Biochemist: A lone phenylalanine sits on a loop at this site on TsaE, the tRNA threonylcarbamoyladenosine biosynthesis protein from Mycobacteriales. The target sequence is MPETGSGRRTLPTVADTEAFGRELAADLRPGDLVILDGPLGAGKTALTRGIAAGLGVQGRVSSPTFIIARQHRAGDHPGAIPMVHVDAYRLGGDLDELDALDLDTDLNHAVVVVEWGLGVVEHLTDRHLRIQLHREPESDVRTIVWEWIS

The starting design, a 92-residue minibinder, is NDDDDDDEEIKFIIILILIKIFLFIGRQIKKAIRKLKNKKIKEKFREEFRDLKNEFLDEVDVDQDPERLIKLLIKLLKFLIKVQREVDAENQ

Folding the sequences together gives this model.
């Protein structure tokens, strides 16, 4: 099936968010940029954990206090794809500081997932996967909207 | 107002400052590497920069020790000087 287009899905639990991340990973290849947008607590890190699991990376994915970028090497099985996890929140949209992270080099070999990256990292690639996560008020349910943009 | 709270707040601010210095130095390194004409030397320096960058970011992720972060920033500064010397040599 072609990977172009858009979609929407309801994710009732954190486990559903992680499972969807594993599903998305099947369509990701080295050089793909994934931009996660959504408010605090919307499930961006849980989705990233799912993507990491589906790519077969080593190491734990967590919500860090200071992390800007973390390398996740591919695991030992065939077909595992390395991932770089970026949290752009503290960069505040500063393109000069983003350039210092050298993400365009990482894209040669890895999937790059950027939390808080909307409006900040799109110039790194000709196309990217934009993901918007929303939390319903008074509910644990999340809504996810995704779109390949080129 | 507890002394422990003040110490953690100061450490937090110090780490943020060290991160900003890292980002500034990293940008200067990238600018210097882009000026290089010799493809072998350029690629060698990109690889060395990537290793130093990852060392710094790993320390921020794991221990956040200001002394180790400062030592890594000094390594990055020395590396910037090394790259700039190579740029200058190519222009002679």
């Amino acid at each position: 099936m072609p990977e172009t287009g858009s979609g929407r899905r309801t994710l009732p639990t954190v486990a559903d968010t992680e499972a969807f991340g594993r599903e998305l990973a099947a369509d990701l290849r080295p050089g793909d940029l994934v931009i996660l947008d959504g408010p605090l607590g919307a499930g961006k890190t849980a989705l990233t954990r799912g993507i990491a699991a589906g790519l077969g990376v080593q190491g734990r994915v967590s919500s860090p206090t200071f992390i800007i970028a973390r390398q996740h090497r591919a695991g030992d099985h065939p077909g595992a794809i390395p991932m770089v996890h970026v949290d752009a929140y503290r960069l505040g949209g500063d393109l000069d500081e983003l350039d210092a992270l050298d993400l365009d080099t990482d894209l040669n070999h890895a999937v790059v997932v950027v939390e808080w990256g909307l409006g900040v990292v799109e110039h790194l690639t000709d196309r990217h996967l934009r993901i918007q996560l929303h939390r319903e008020p008074e509910s644990d349910v999340r809504t996810i909207v995704w779109e390949w943009i080129s | 107002n507890d002394d422990d709270d003040d110490d953690e707040e100061i450490k937090f601010i110090i780490i943020l400052i060290l991160i900003k210095i890292f980002l500034f130095i990293g940008r200067q390194i990238k600018k210097a590497i882009r000026k290089l004409k010799n493809k072998k030397i350029k690629e060698k320096f990109r690889e060395e920069f990537r290793d130093l960058k990852n060392e710094f970011l790993d320390e921020v992720d794991v221990d956040q020790d200001p002394e180790r972060l400062i030592k890594l920033l000094i390594k990055l500064l020395k590396f910037l000087i090394k790259v700039q010397r190579e740029v200058d040599a190519e222009n002679q």

Structural biologist: Every structure and binding outcome we discuss comes from computation, not measurement. The starting design has no reliable predicted placement on the target.

Biochemist: What happens with N to Q at position 54 and Q to E at position 64 of the binder?

Structural biologist: That design is a poorer predicted binder than the start. One change lengthens an amide in helix 2, and the other adds a negative charge to a loop. Neither design docks convincingly, so contacts cannot explain the difference.

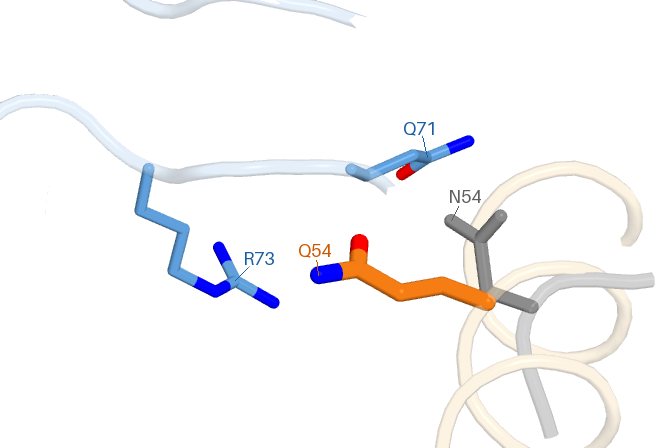
N to Q at binder position 54, with the old side chain in gray, the new one in orange and target residues Q71 and R73 in blue. Dashes in these pictures mark polar contacts in a single prediction; the text follows the consensus of the predictions, so the two can differ.

Biochemist: Back on the starting design, how about L to F at position 16 and K to Q at position 53?

Structural biologist: The result is a poorer predicted binder. Helix 1 gains an aromatic ring and helix 2 loses a positive charge, but there is still no dependable interface to interpret.

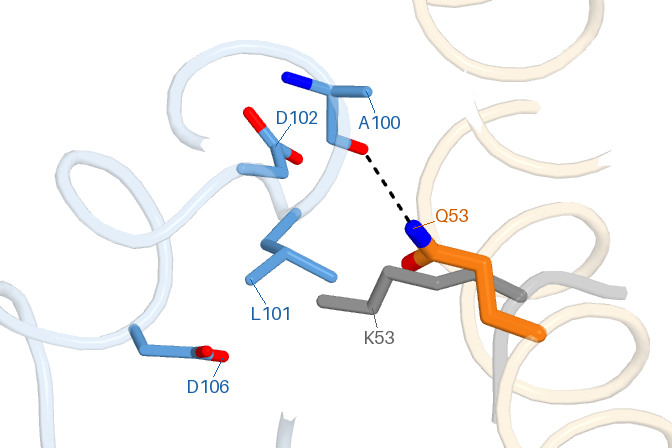
K to Q at binder position 53, with target residues A100, L101, D102 and D106.

Biochemist: And L to P at position 16 with R to A at position 27?

Structural biologist: This is a far better predicted binder, and it becomes the best design so far. A credible pose appears, with helix 1 resting P16 against the target's loop phenylalanine, F66, and A27 against its D96. Proline may reshape the helix, and alanine may allow a closer approach than arginine, but either change or both could be responsible.

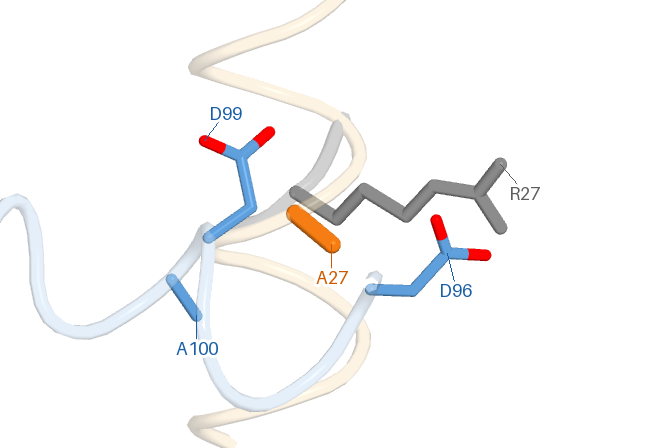
R to A at binder position 27, with target residues D96, D99 and A100.

Biochemist: Building on that, what about K to R at position 30 and R to N at position 34?

Structural biologist: They give a poorer predicted binder. In helix 1, K30 forms salt bridges with the target's D99, D102 and D104, and R34 also pairs with D99. Arginine at 30 keeps only the D102 and D104 bridges, while the short, neutral N34 makes no lasting contact. Leaving D99 without these partners is a plausible cost.

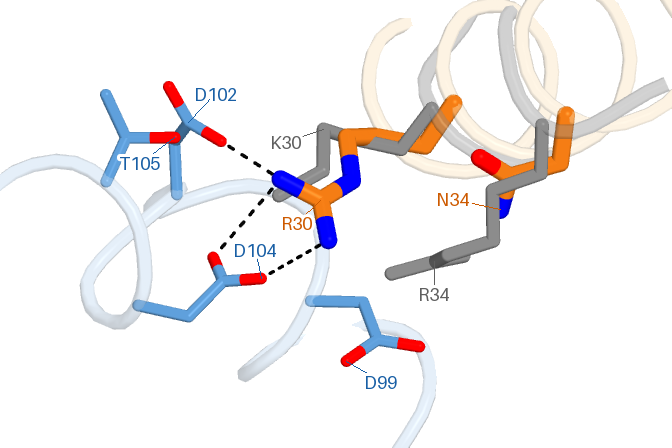
K to R at binder position 30 and R to N at 34, with target residues D99, D102, D104 and T105.

Biochemist: What do I to Y at position 19 and G to M at position 26 do?

Structural biologist: The design is a poorer predicted binder, though both helix 1 positions touch more of the target. I19 lies against the target's I68, whereas tyrosine spreads over F66, I67 and I68 and hydrogen bonds to the I68 backbone. Methionine presses on the target's A100, which glycine only grazes. Elsewhere, binder F12 leaves target F66, and binder K53 trades target L101 for a salt bridge with D102. The added bulk may displace useful neighbors.

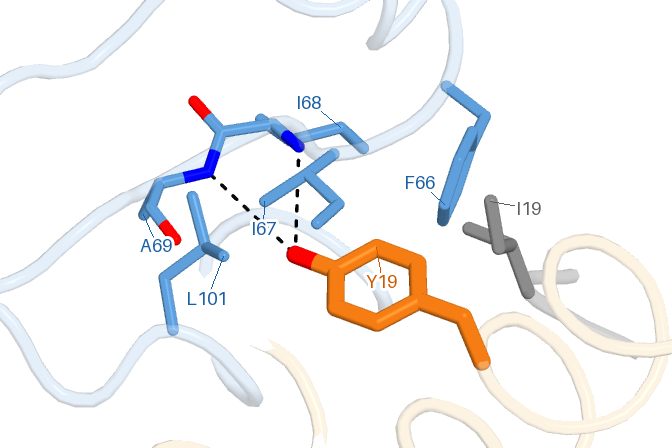
I to Y at binder position 19, with target residues F66, I67, I68, A69 and L101.

Biochemist: Suppose the changes are R to K at position 50 and V to A at position 60.

Structural biologist: Then we have a better predicted binder, and both changes carry forward. In helix 2, R50 only skims the target's D102, T105, D106 and H109, while lysine settles against T105. In the following loop, V60 rests on target F66, and alanine merely brushes I67. Binder L23 gains target L101, and binder I19 moves from I68 to I67. Smaller side chains may let the helices seat differently, though the two effects cannot be separated.

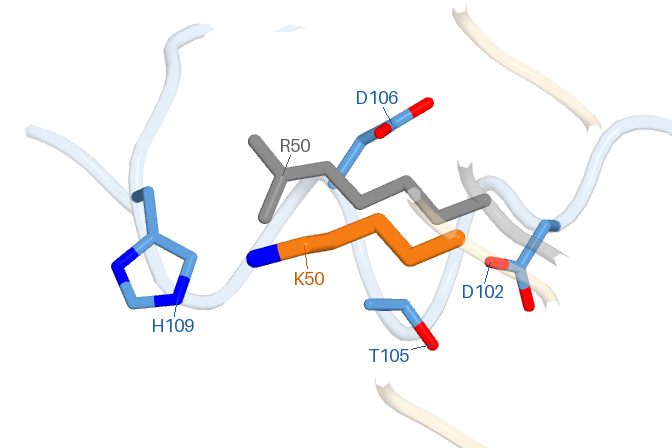
R to K at binder position 50, with target residues D102, T105, D106 and H109.

Biochemist: What about P to L at position 16 with K to G at position 30?

Structural biologist: That makes a far poorer predicted binder, with no trustworthy pose. The binder loses the proline that lightly touches target F66 and the lysine that bridges D99, D102 and D104. Glycine also tends to destabilize helices. Any of these could contribute.

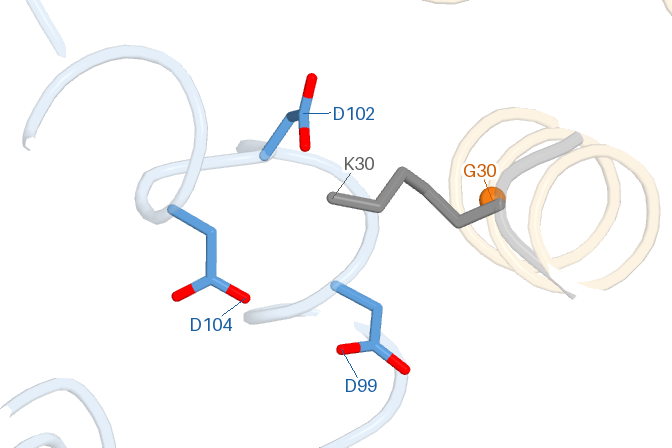
K to G at binder position 30, with target residues D99, D102 and D104.

Biochemist: How does K to M at position 30 fare with L to F at position 57?

Structural biologist: It is a far poorer predicted binder than the best design so far. Methionine lies against the target's D99 and D102 but has no charge for salt bridges. In helix 2, L57 has only glancing contact with the target, while phenylalanine meets its I68 and L101. Binder L23 loses target A100 and L101. I suspect the missing charge, but this pair alone cannot show that.

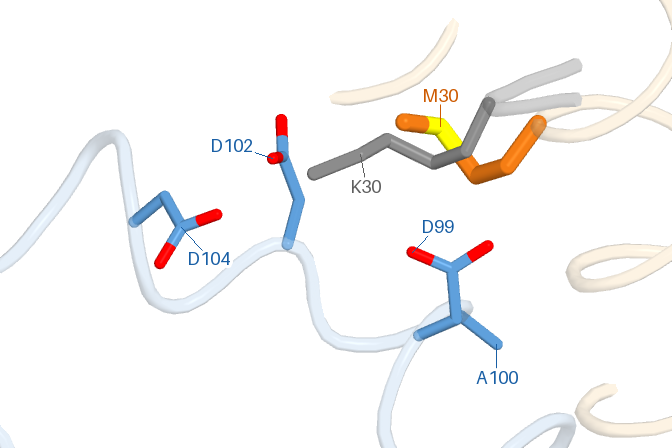
K to M at binder position 30, with target residues D99, A100, D102 and D104.

Biochemist: And K to M at position 30 with D to N at position 61?

Structural biologist: Again the design is a far poorer predicted binder. The salt bridges at 30 disappear. The binder's loop residue D61 pairs with target R70, and asparagine stays against I67 and R70 without that ionic attraction. Binder R46 picks up target D102, which apparently does not compensate.

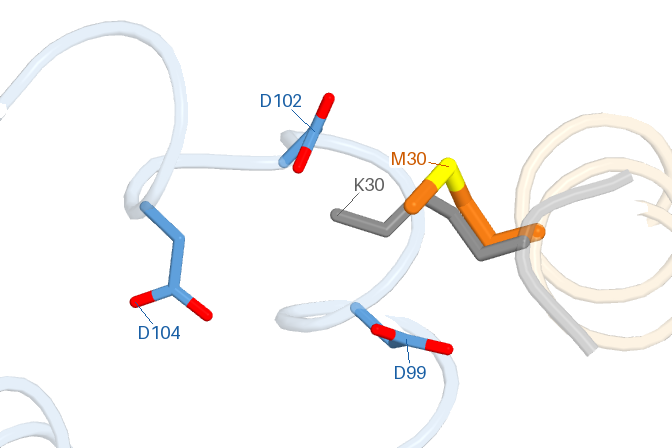
K to M at binder position 30, with target residues D99, D102 and D104.

Biochemist: What comes of N to P at position 1 with L to F at position 57?

Structural biologist: A better predicted binder, which becomes the best design so far. Position 1 has no stable target contact either way. Where L57 just brushes the target's I67, A69 and Q71, F57 fits against A69 and L101 and makes a backbone-to-backbone hydrogen bond with Q71. Binder F12 and I19 also regain target F66 and I68, respectively. The larger ring probably fills this hydrophobic patch more fully, though the proline may contribute.

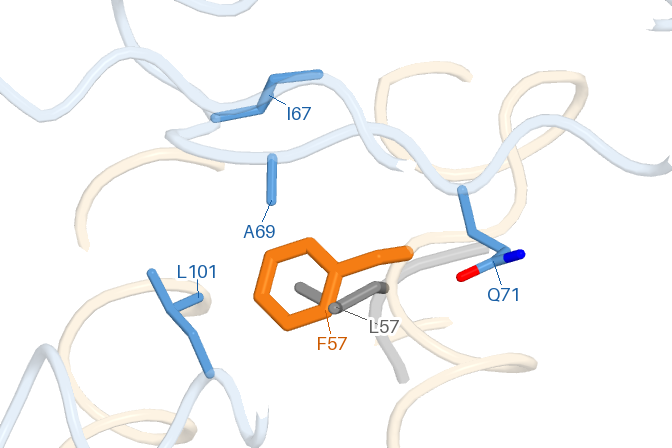
L to F at binder position 57, with target residues I67, A69, Q71 and L101.

Biochemist: From there, what about I to K at position 19 and K to T at position 20?

Structural biologist: The pair yields a far poorer predicted binder. I19 covers the target's I67 and I68, while lysine keeps only I67 and brings a charge to a greasy surface. Threonine at 20 exchanges a salt bridge with target E97 for a hydrogen bond to R90. Binder K30 also loses target D104. Both changes look like worse chemical matches.

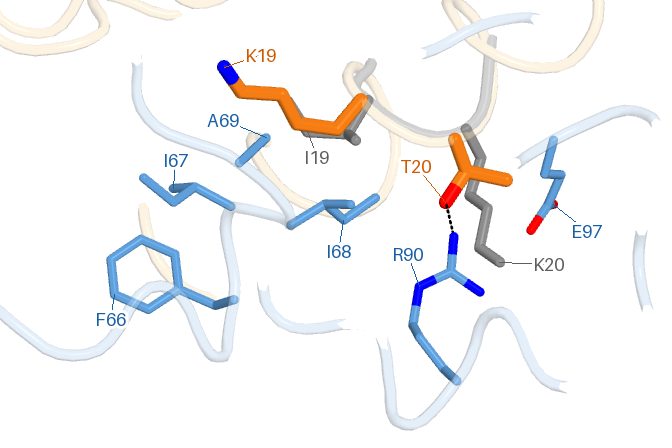
I to K at binder position 19 and K to T at 20, with target residues F66, I67, I68, A69, R90 and E97.

Biochemist: Take K to M at position 30 with V to E at position 62.

Structural biologist: That is a far poorer predicted binder, and its pose shifts. Position 30 loses its salt bridges and a hydrogen bond to the target's D99 backbone. In the binder's loop, V62 leans on target I67, but glutamate finds no steady partner, as might be expected of a charge beside a hydrophobic side chain.

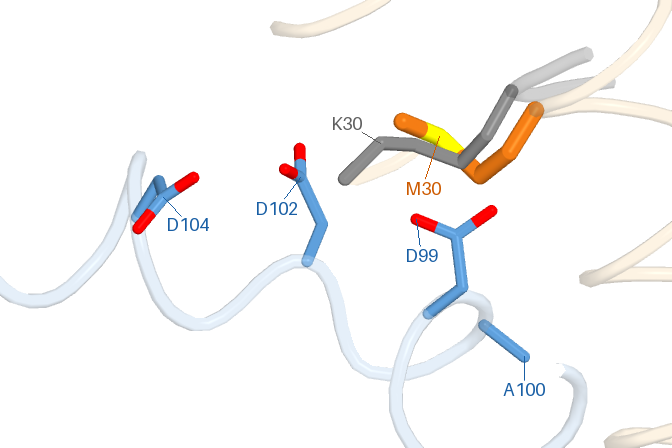
K to M at binder position 30, with target residues D99, A100, D102 and D104.

Biochemist: What if K to M at position 30 and D to N at position 61 go into the design that now carries F57?

Structural biologist: It becomes a far poorer predicted binder. Here D61 has no persistent target contact, so asparagine breaks no salt bridge and even adds a hydrogen bond to the target's I67 backbone. Methionine again gives up the bridges to D99, D102 and D104, making position 30 the likelier cause.

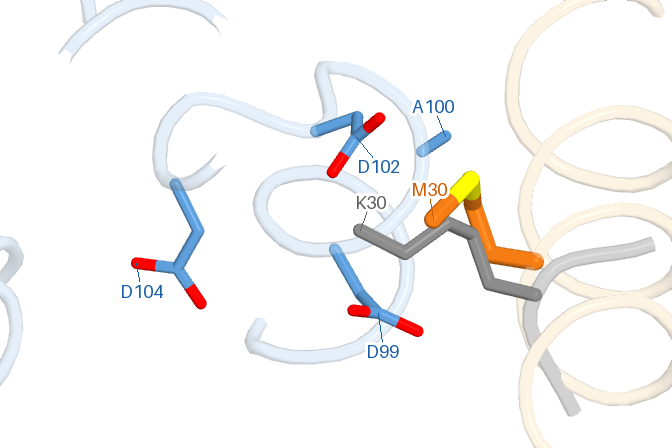
K to M at binder position 30, with target residues D99, A100, D102 and D104.

Biochemist: And F to Y at position 22 with D to N at position 61?

Structural biologist: This is about as good a predicted binder as the best design so far, and neither change is kept. In helix 1, F22 hardly reaches the target's A100, while tyrosine rests on it and hydrogen bonds to its backbone. Binder L23 loses A100, however, which may offset the gain. Position 61 stays unengaged. Its tolerance of asparagine here further implicates M30 in the previous design.

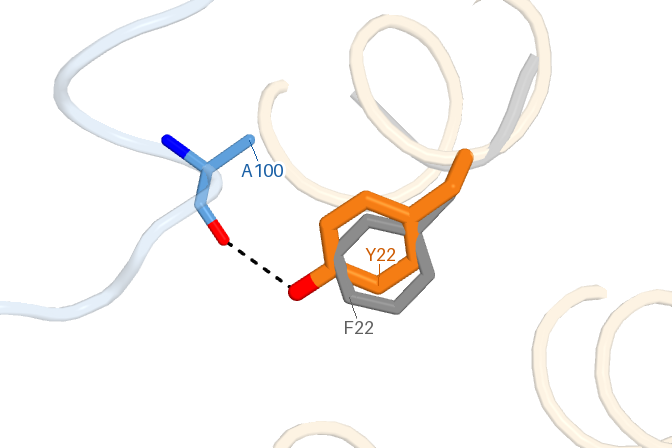
F to Y at binder position 22, with target residue A100.

Biochemist: How about I to K at position 13 with K to M at position 30?

Structural biologist: The outcome is a far poorer predicted binder with a shifted pose. Position 13, in helix 1, has no regular target contact before or after. M30 forfeits the salt bridges, and binder L23 comes away from target A100 and L101. Methionine at 30 accompanies a large drop with each partner change, suggesting that lysine's charge holds this helix in place.

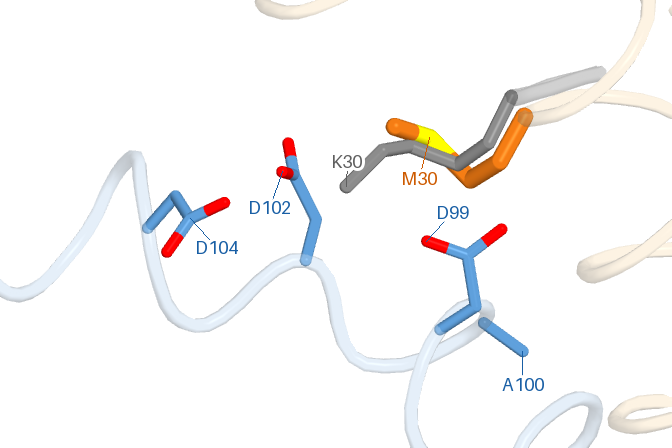
K to M at binder position 30, with target residues D99, A100, D102 and D104.

Biochemist: What happens with N to S at position 54 and E to L at position 59?

Structural biologist: The design is a comparable predicted binder, so the best design so far stands. N54 lies against the target's Q71, and serine hydrogen bonds to it. The binder's loop residue E59 touches target G59 and H72 and makes hydrogen bonds involving the backbone with R60, R70 and Q71. Leucine keeps none of these. New contacts, including binder D58 with target Q71 and binder D61 with target I67, may make up the loss.

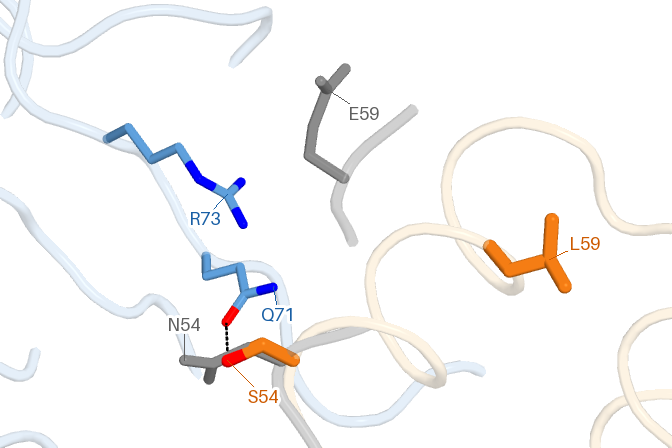
E to L at binder position 59 and N to S at 54, with the old binder laid onto the new pose and target residues Q71 and R73.

Biochemist: And D to E at position 6 with A to K at position 89?

Structural biologist: It is neither a clearly better nor a clearly poorer predicted binder, and the changes are not kept. These positions, in helices 1 and 3, make no sustained target contact with either side chain, which fits the lack of effect.

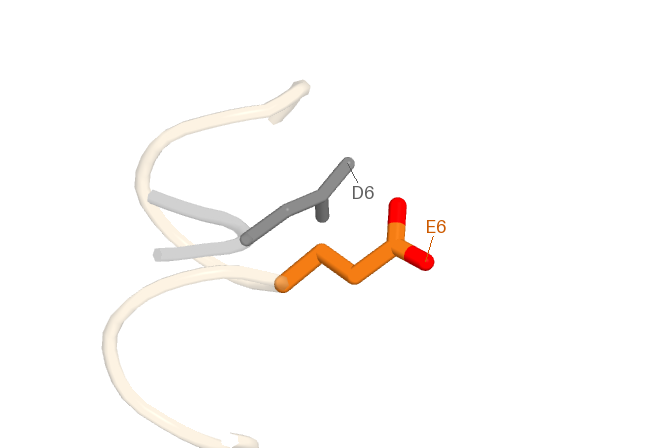
D to E at binder position 6, with no target residue near enough to be drawn.

Biochemist: Which design is best overall?

Structural biologist: The one carrying P1, P16, A27, K50, F57 and A60. It is a far better predicted binder than the start, with a confidently modelled interface. Its sequence is PDDDDDDEEIKFIIIPILIKIFLFIGAQIKKAIRKLKNKKIKEKFREEFKDLKNEFFDEADVDQDPERLIKLLIKLLKFLIKVQREVDAENQ

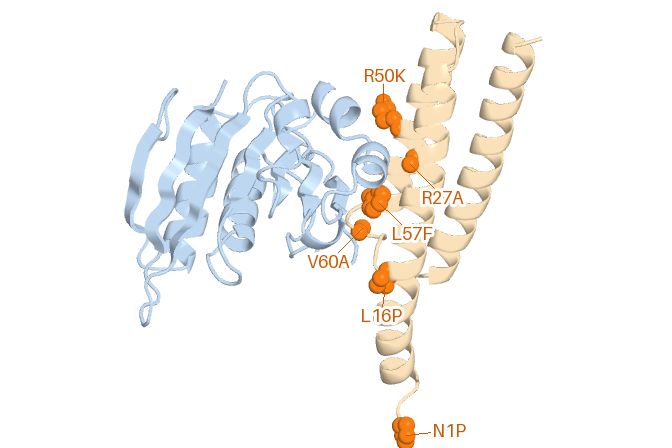
The whole final complex, with the target in pale blue, the binder in pale orange and the side chains that differ from the start as orange spheres.

Biochemist: So what does this target want from a binder?

Structural biologist: The predictions favor positive side chains along its acidic stretch. The strongest case is binder K30, facing D99, D102 and D104. Binder K20 also pairs with target E97, K31 with D96, R34 with D99 and K53 with D106.

They also favor fitted hydrophobic contacts, with binder F12 and P16 on target F66, I19 on I67 and I68, V62 on I67, L23 on A100 and L101, and F57 on A69 and L101. Alanine at 27 and 60 and lysine at 50 belong to favored pairs of changes, so their individual worth is uncertain. The binder's loop acids D58 and D63 meet target R73 and R70, though nearby E59 appears replaceable.

Above all, the predictions argue against removing the charge at binder position 30. More tentatively, they disfavor losing the basic residues at 20 and 34, placing charges at 19 or 62, and adding bulk at 19 and 26 together.